Mutating a minibinder against a thioesterase

Target thioesterase: MQTYKLPKDHNFQFTVNKKQVNKNKTLKTSILYHKIEATVTSSLNLHQPASSISFKSIEFDFIKNAFLNDKLIIHNYIKKLSDSEVILHITVSKKAEKERNIICKAVFGYNFLNGS

Starting binder: MSELEKEIQELAKTDFEKLKGLKEVHIANIYLIKFGSYFETVAPSKEEAIEFIKRALALIDSHNADGTLKFKVYKVLLPNN

The predicted pose of the binder on its target:
């Protein structure tokens, strides 16, 4: 039996559907937040399942709106700053043939808790 | 100040009223929340800080608001002494 291990960097694609938008046909901010949070949690659990990880910070920048039927890419980049600190950089962009528009950036910071 | 901003500020005041009943020991592990350019608030735990964020985002959704927004949440480690 082989186990699957996510790569250090990965992305996730989805298309904005009718259940995910406001009356203005814009992607709900709360949904985008939850998708990003879920991506970070999954990455941490797969890369650091036995480690004690302590929350340090979250930063979000919602830069532009996404609209119904937009195709979005969530890119998750893990950067290890030291033996005791890791940062996950998230960039969300529209998948367009002629241009790339960043609609959201996020940074999640964690410290490792060593044994007592 | 917009009606949405007023509702978010009232949400922050409600969470602050919850804090008034807590013992001083919670002060050692506070979470500073910066939401938009408008205000800062604190929470006594990560879970409560994230709850504030989620409730504020839900208010934004219920107003069909769009546009730019920044927020930050930081754990603050208070010095010993």
């Amino acid at each position: 039996m082989q186990t699957y291990k996510l790569p250090k960097d990965h992305n996730f694609q989805f298309t904005v559907n009718k259940k995910q938008v406001n009356k203005n046909k814009t992607l709900k901010t709360s949904i985008l937040y939850h998708k990003i949070e879920a991506t970070v949690t999954s990455s941490l659990n797969l890369h650091q399942p036995a480690s004690s990880i302590s929350f340090k910070s979250i930063e979000f920048d919602f830069i532009k709106n996404a609209f119904l039927n937009d195709k979005l890419i969530i890119h998750n980049y893990i950067k290890k700053l030291s033996d005791s600190e890791v940062i996950l950089h998230i960039t969300v962009s529209k998948k367009a043939e002629k241009e790339r528009n960043i609609i959201c950036k996020a940074v999640f910071g964690y410290n490792f808790l060593n044994g007592s | 100040m917009s009606e949405l901003e007023k509702e978010i500020q009232e949400l922050a005041k409600t969470d602050f009223e919850k804090l008034k009943g807590l013992k001083e020991v919670h002060i050692a592990n506070i979470y500073l929340i910066k939401f938009g350019s408008y205000f800062e608030t604190v929470a006594p735990s990560k879970e409560e800080a994230i709850e504030f964020i989620k409730r504020a985002l839900a208010l934004i959704d219920s107003h069909n608001a769009d546009g730019t927004l920044k927020f930050k949440v930081y754990k603050v480690l208070l010095p010993n002494n």

Every structure and binding outcome here comes from computation, not from experiment.

1. Is the binder mutation set N64E+L69R+F71L an upgrade? Prediction: No, a large downgrade. In the starting binder, loop residue N64 hydrogen-bonds to target K23 and N24. Binder strand residues L69 and F71 pair their backbones with target F62 and F60, and their side chains meet the target's aromatic rings. The variant cannot be placed reliably. A charge beside those rings may be costly, but this round cannot separate the three mutations. The starting design remains the current lead.

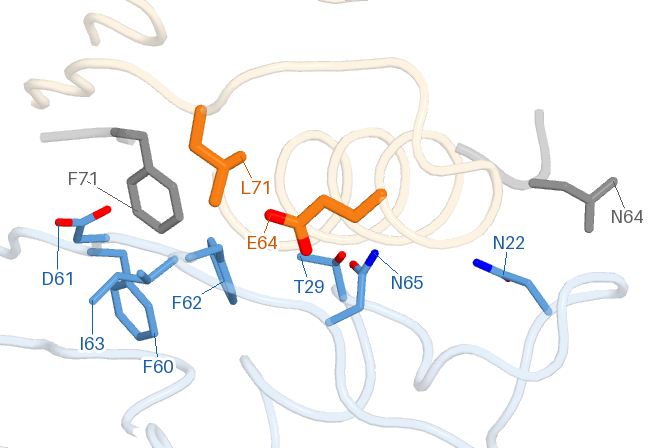
F71L and N64E overlaid on the earlier pose near target N22, F60 and F62, with old side chains gray, new ones orange and target residues blue. These views use one predicted model apiece and draw its polar contacts as dashes; the description keeps to bonds found in a majority of the models.

2. Suppose D61M were present. Would the design be expected to bind more poorly? Prediction: Yes, much more poorly. From the binder's second helix, D61 rests against target K28 and hydrogen-bonds to target S30 and the backbone of target T29. Methionine is a poor substitute for a carboxylate in such bonds, which probably explains why no dependable complex emerges.

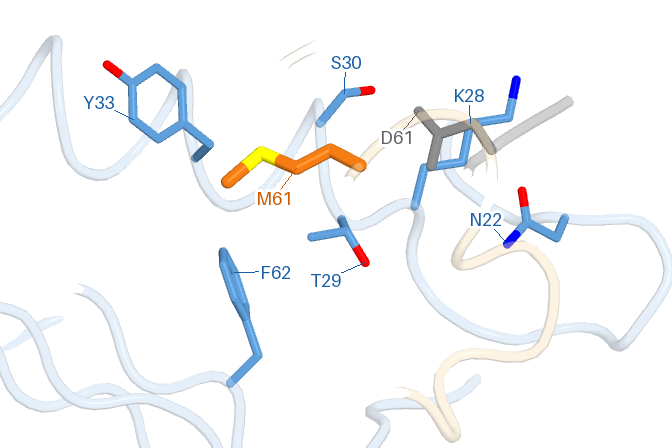
D61M overlaid on the earlier pose, beside target K28, T29 and S30.

3. Is predicted binding stronger or weaker with I50F+L57W+G67D? Prediction: Far weaker. On the binder helix, I50 only grazes the target, while L57 lies against target S30 and Y33. The backbone of binder G67 bonds to target N65. All three replacements add bulk, so crowding is plausible, but there is no trustworthy model of the variant complex to show it.

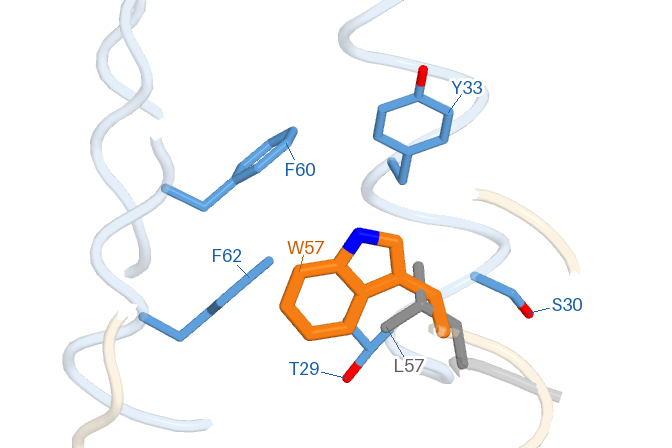
L57W beside target T29, S30 and Y33.

4. Is I53L+K70M+V73I an upgrade? Prediction: No, a large downgrade. Binder I53 brushes target Y33, binder K70 touches target D61, and binder V73 meets target F55 while pairing with the backbone of target I58. Two of the mutations are conservative and one removes a charge, yet the variant finds no convincing position. The contacts do not reveal the cause.

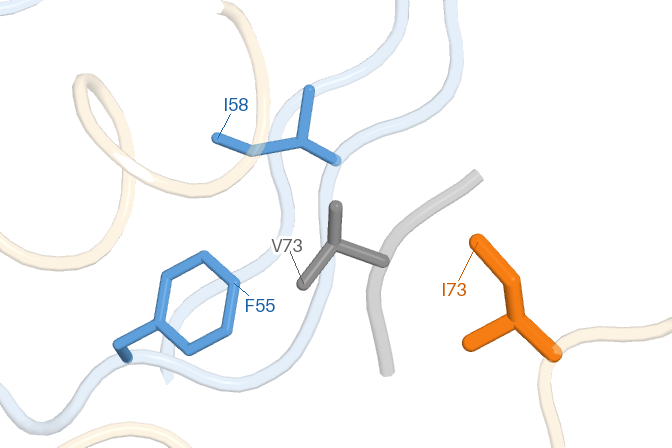
V73I overlaid on the earlier pose, beside target F55 and I58.

5. Suppose L57S+N64D+F71L were present. Would the modelled binder be a poorer one? Prediction: No, a far better one, and it becomes the current lead. Binder S57 keeps contact with target S30 but leaves target Y33. Binder L71 preserves the backbone pairing with target F60 while giving up target Y33 and F62, and binder D64 retains the asparagine's contacts. Elsewhere, binder H26 replaces Y31 against target F55. Smaller side chains around target Y33 may let the binder seat better, though this round alone credits no single mutation.

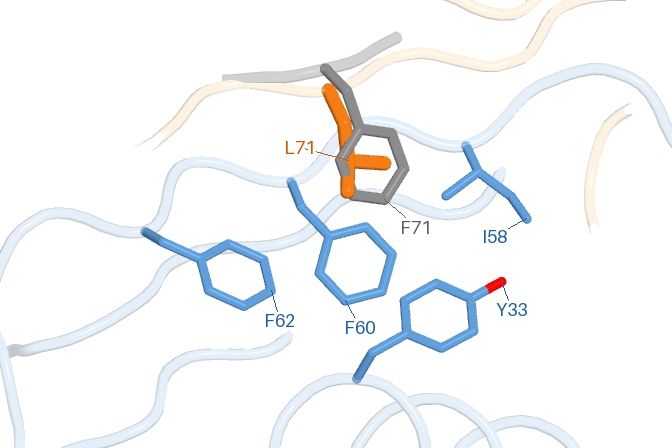
F71L among target Y33, I58, F60 and F62.

6. Which word fits the predicted binding of D15T+T68K+Y74T, stronger or weaker? Prediction: Weaker. Binder position 15 has no lasting target contact, and position 74 is marginal with either side chain. In the binder loop, T68 leans on target K64, whereas lysine only skims target F62 and I63. The salt bridge from binder K54 to target E37 also goes, as does binder H26's contact with target F55. Any of these losses could contribute.

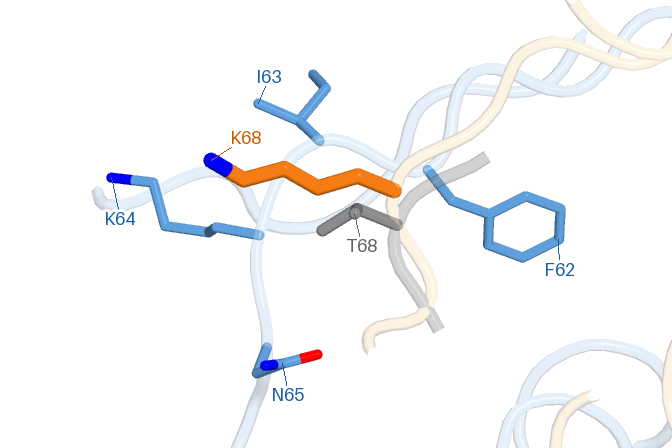
T68K near target F62, I63 and K64.

7. Is S57L an upgrade? Prediction: No, a large downgrade. Serine on the binder helix touches target S30, while the restored leucine also reaches target T29 and Y33. However, binder D61 loses its bond to the backbone of target S30, and binder H26 leaves target F55. This lone reversal shows that serine matters to the gain in round 5. Leucine touches more of the target but may prop the helix out of its best position.

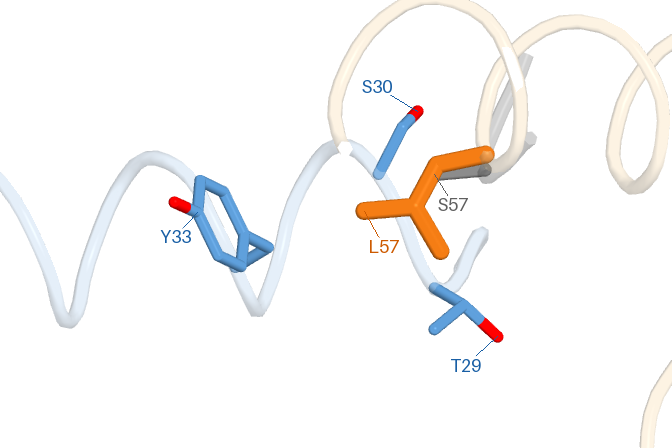
S57L beside target T29, S30 and Y33.

8. Suppose D61S+D66S+L71T were present. Would predicted binding suffer? Prediction: Yes, severely. In the current lead, binder D61 hydrogen-bonds to target T29 and S30, binder D66 bonds to target N65, and binder L71 lies against target F60. The variant has no reliable placement. Removing two carboxylates and shrinking a hydrophobic side chain could loosen several anchors at once, but their shares are unknown.

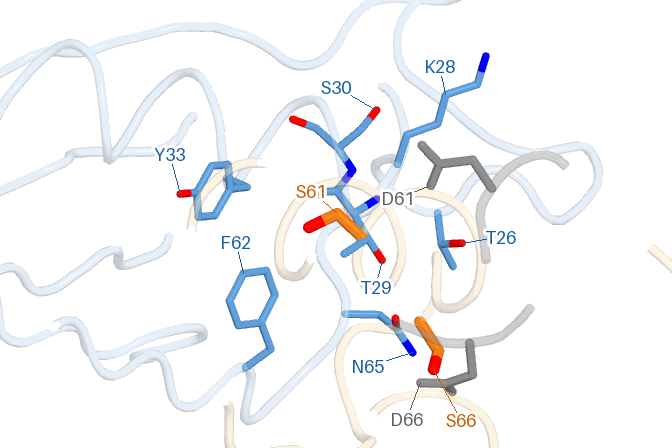
D61S and D66S overlaid on the earlier pose, near target T29, S30 and N65.

9. Does T68I make computed binding stronger or weaker? Prediction: Weaker. The binder's threonine rests on target K64, but isoleucine makes only glancing contact with target F62 and I63. Binder D64 also slips away from target N22. In this background, the larger, nonpolar side chain seems to disturb how the loop sits.

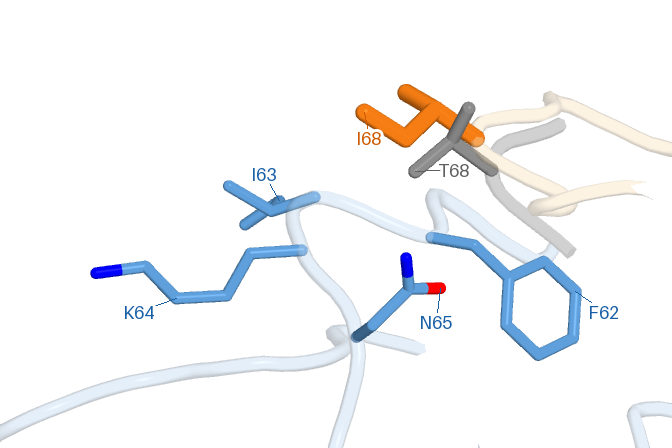
T68I near target F62, I63 and K64.

10. Is K75I an upgrade? Prediction: No, a large downgrade. K75, on the binder's third strand, pairs with the backbone of target K56. Isoleucine could in principle make the same bond and usually suits strands, yet the variant cannot be positioned with confidence. The backbone contact does not explain this result.

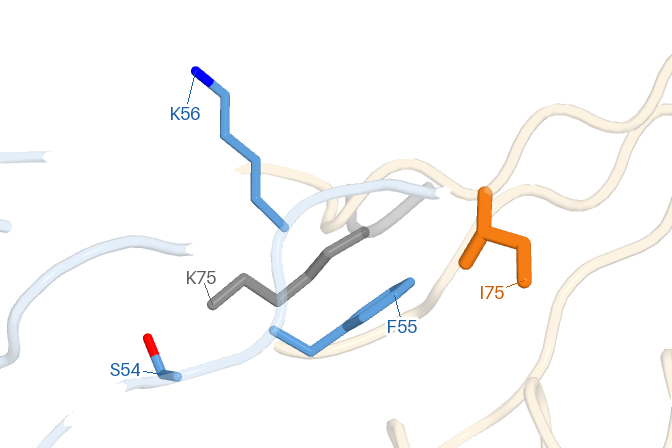
K75I overlaid on the earlier pose, beside target S54, F55 and K56.

11. Suppose L69G were present. Would we expect a poorer binder? Prediction: No, a better one, which becomes the current lead. Glycine gives up leucine's side-chain contact with target F62 but keeps the backbone hydrogen bond. Neighbouring binder T68 now reaches that ring, while binder K70 stops pressing against target D61. Removing the side chain may give the adjoining loop room to settle.

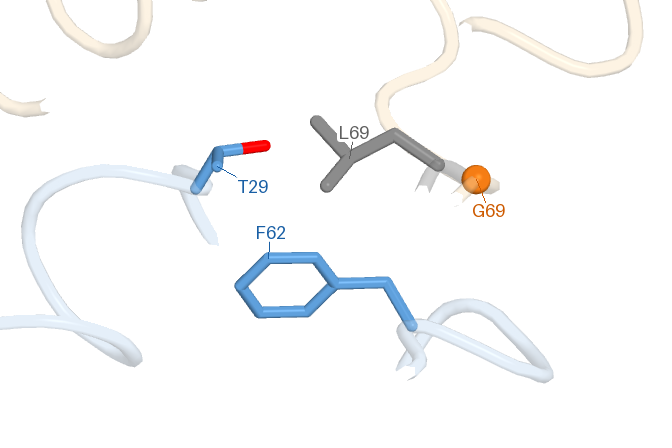
L69G near target T29 and F62.

12. With glycine now at binder position 69, is predicted binding stronger or weaker for T68I? Prediction: Neither; about equal. Threonine touches target F62 and K64, while isoleucine lies along target I63, K64 and N65, and binder D66 loses its bond to target N65. The mutation that hurt in round 9 is now tolerated, perhaps because glycine lets the loop adjust. The current lead keeps threonine.

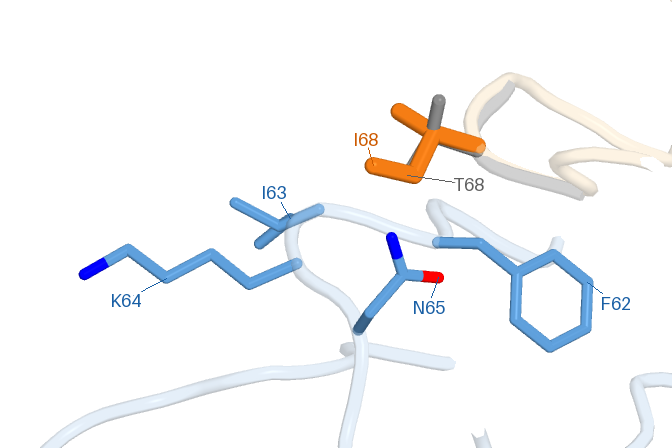
T68I beside target I63, K64 and N65.

13. Is K23D+K46D+K72R an upgrade? Prediction: No, a large downgrade. Binder position 23 has no stable contact before or after. Binder D46 stays against target F55 and adds a bond to its backbone, and binder R72 adds a salt bridge to target E59. Meanwhile, binder H26, I50 and K54 lose their respective links to target F55, I58 and E37. The two charge reversals may shift the binder enough to outweigh the new bonds, although neither is tested alone.

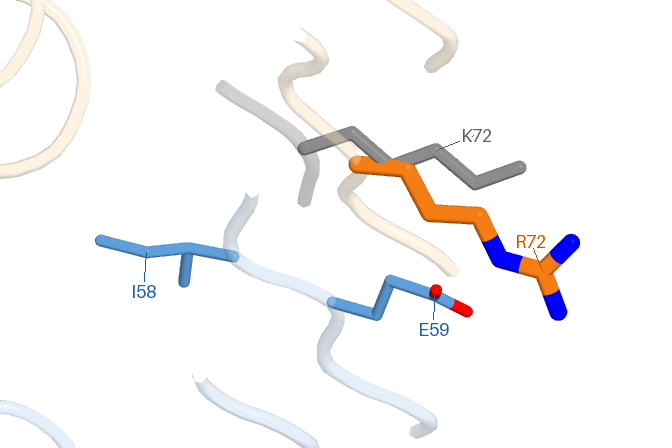
K72R beside target I58 and E59.

14. Suppose K75Y were present. Would modelled binding be poorer? Prediction: Yes, much poorer. Binder K75 now hydrogen-bonds to the backbones of both target F55 and K56, and with tyrosine no credible arrangement is found. Since isoleucine also fares badly, this position may need lysine's flexibility or positive charge.

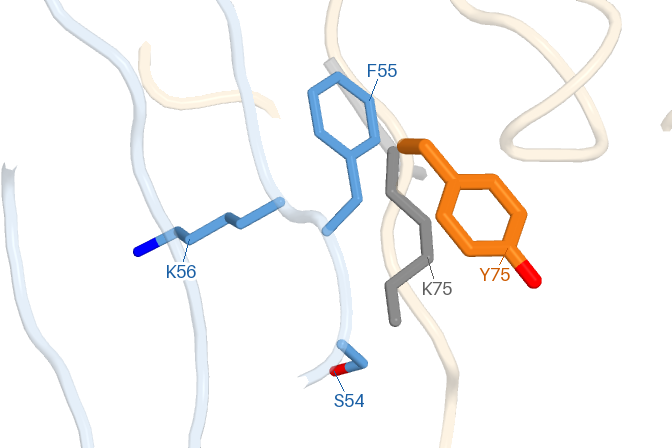
K75Y beside target S54, F55 and K56.

15. Pick the word for the expected binding of L71K: stronger or weaker? Prediction: Weaker, by a wide margin. Binder L71 nestles against target F60 and F62, while the lysine variant has no well-defined place on the target. Burying a charge against two phenyl rings is the likely penalty, consistent with the poor showing of the variant carrying polar threonine here.

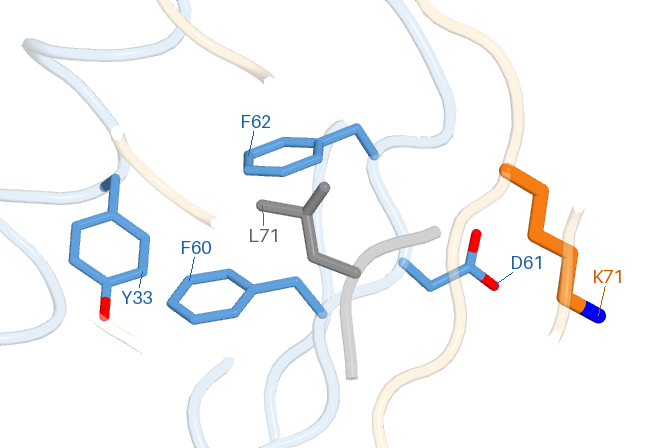
L71K overlaid on the earlier pose, among target Y33, F60 and F62.

16. Is S45D+S57L+K72R an upgrade? Prediction: No, a large downgrade. Binder position 45 makes no lasting contact, and binder R72 only brushes target I58 and E59, where lysine lay against the glutamate. Binder L57 again reaches target Y33, while binder H26, I50 and D64 lose contact with target F55, I58 and N22, respectively. Round 7 makes leucine the main suspect, though arginine may contribute.

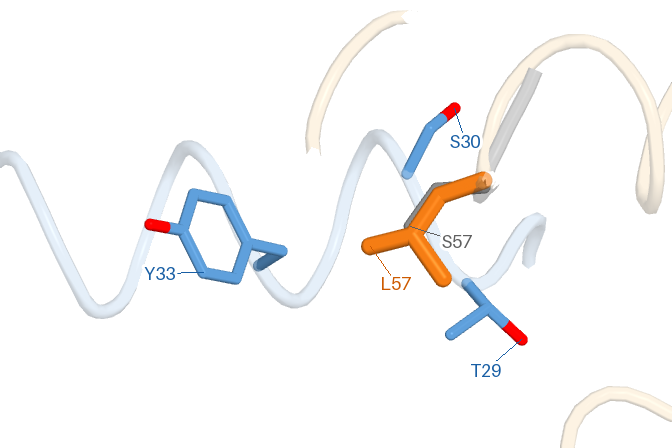
S57L beside target T29, S30 and Y33.

17. Suppose H26E were present. Would the design be a poorer binder in the model? Prediction: Yes, a far poorer one. H26, on the binder's first strand, sits against target F55, whereas glutamate holds no target contact. Renewed packing between binder K70 and target D61 does not compensate. A histidine ring probably suits this aromatic neighbour much better than a carboxylate does.

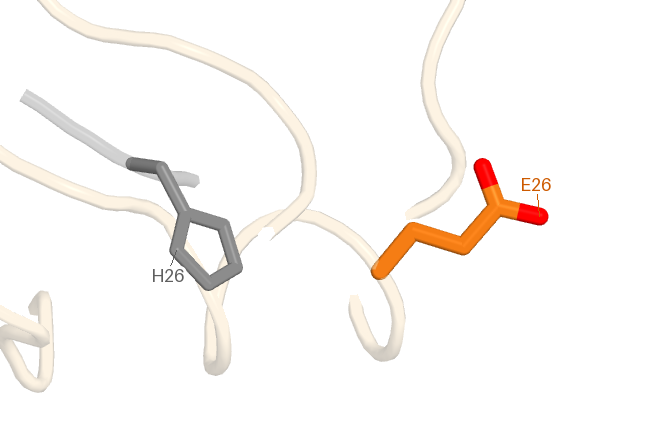
H26E with the old binder overlaid on the new pose and no target residue near enough to draw.

18. Is computed binding stronger or weaker with T68R? Prediction: Neither; about equal. Arginine keeps the binder threonine's contacts with target F62 and K64 and adds target I63 and N65. The wider contact brings no clear benefit, perhaps because restraining a long, positive side chain near a lysine has its own cost. The current lead stays.

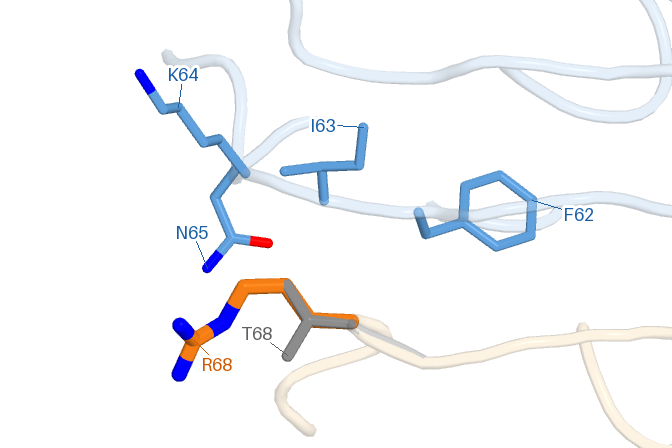
T68R beside target F62, I63, K64 and N65.

The best design is the lead from round 11, which carries L57S+N64D+L69G+F71L. Its interface is modelled with confidence, and it is predicted to bind far better than the starting design.

Final binder: MSELEKEIQELAKTDFEKLKGLKEVHIANIYLIKFGSYFETVAPSKEEAIEFIKRASALIDSHDADGTGKLKVYKVLLPNN

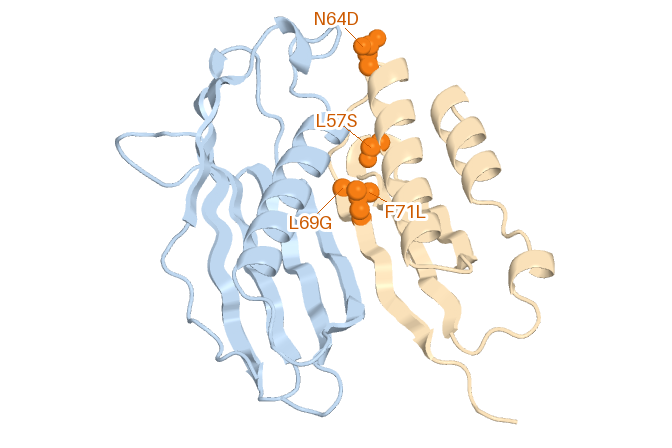
The whole final complex, with the target pale blue, the binder pale orange and side chains that differ from the start as orange spheres.

Against this target, the predictions favor a binder strand whose positions 69, 71, 73 and 75 pair with the backbones of target F62, F60, I58 and K56. Along that strand, they prefer glycine to leucine at 69, hydrophobic leucine to lysine at 71, and lysine to isoleucine or tyrosine at 75. Target F55 is covered by binder H26, K46 and V73, and replacing the histidine with glutamate is costly.

On the binder helix, they favor a small serine at 57 and an aspartate at 61 that hydrogen-bonds to target T29 and S30. The best design also keeps the salt bridge from binder K54 to target E37 and the polar loop contacts of binder D64 and D66. Once glycine occupies binder position 69, position 68 accepts threonine, isoleucine or arginine. The predictions argue against bulk at binder position 57, loss of the carboxylate at 61, and charge at 71, and they show little reward for extra contacts gained at the expense of existing ones.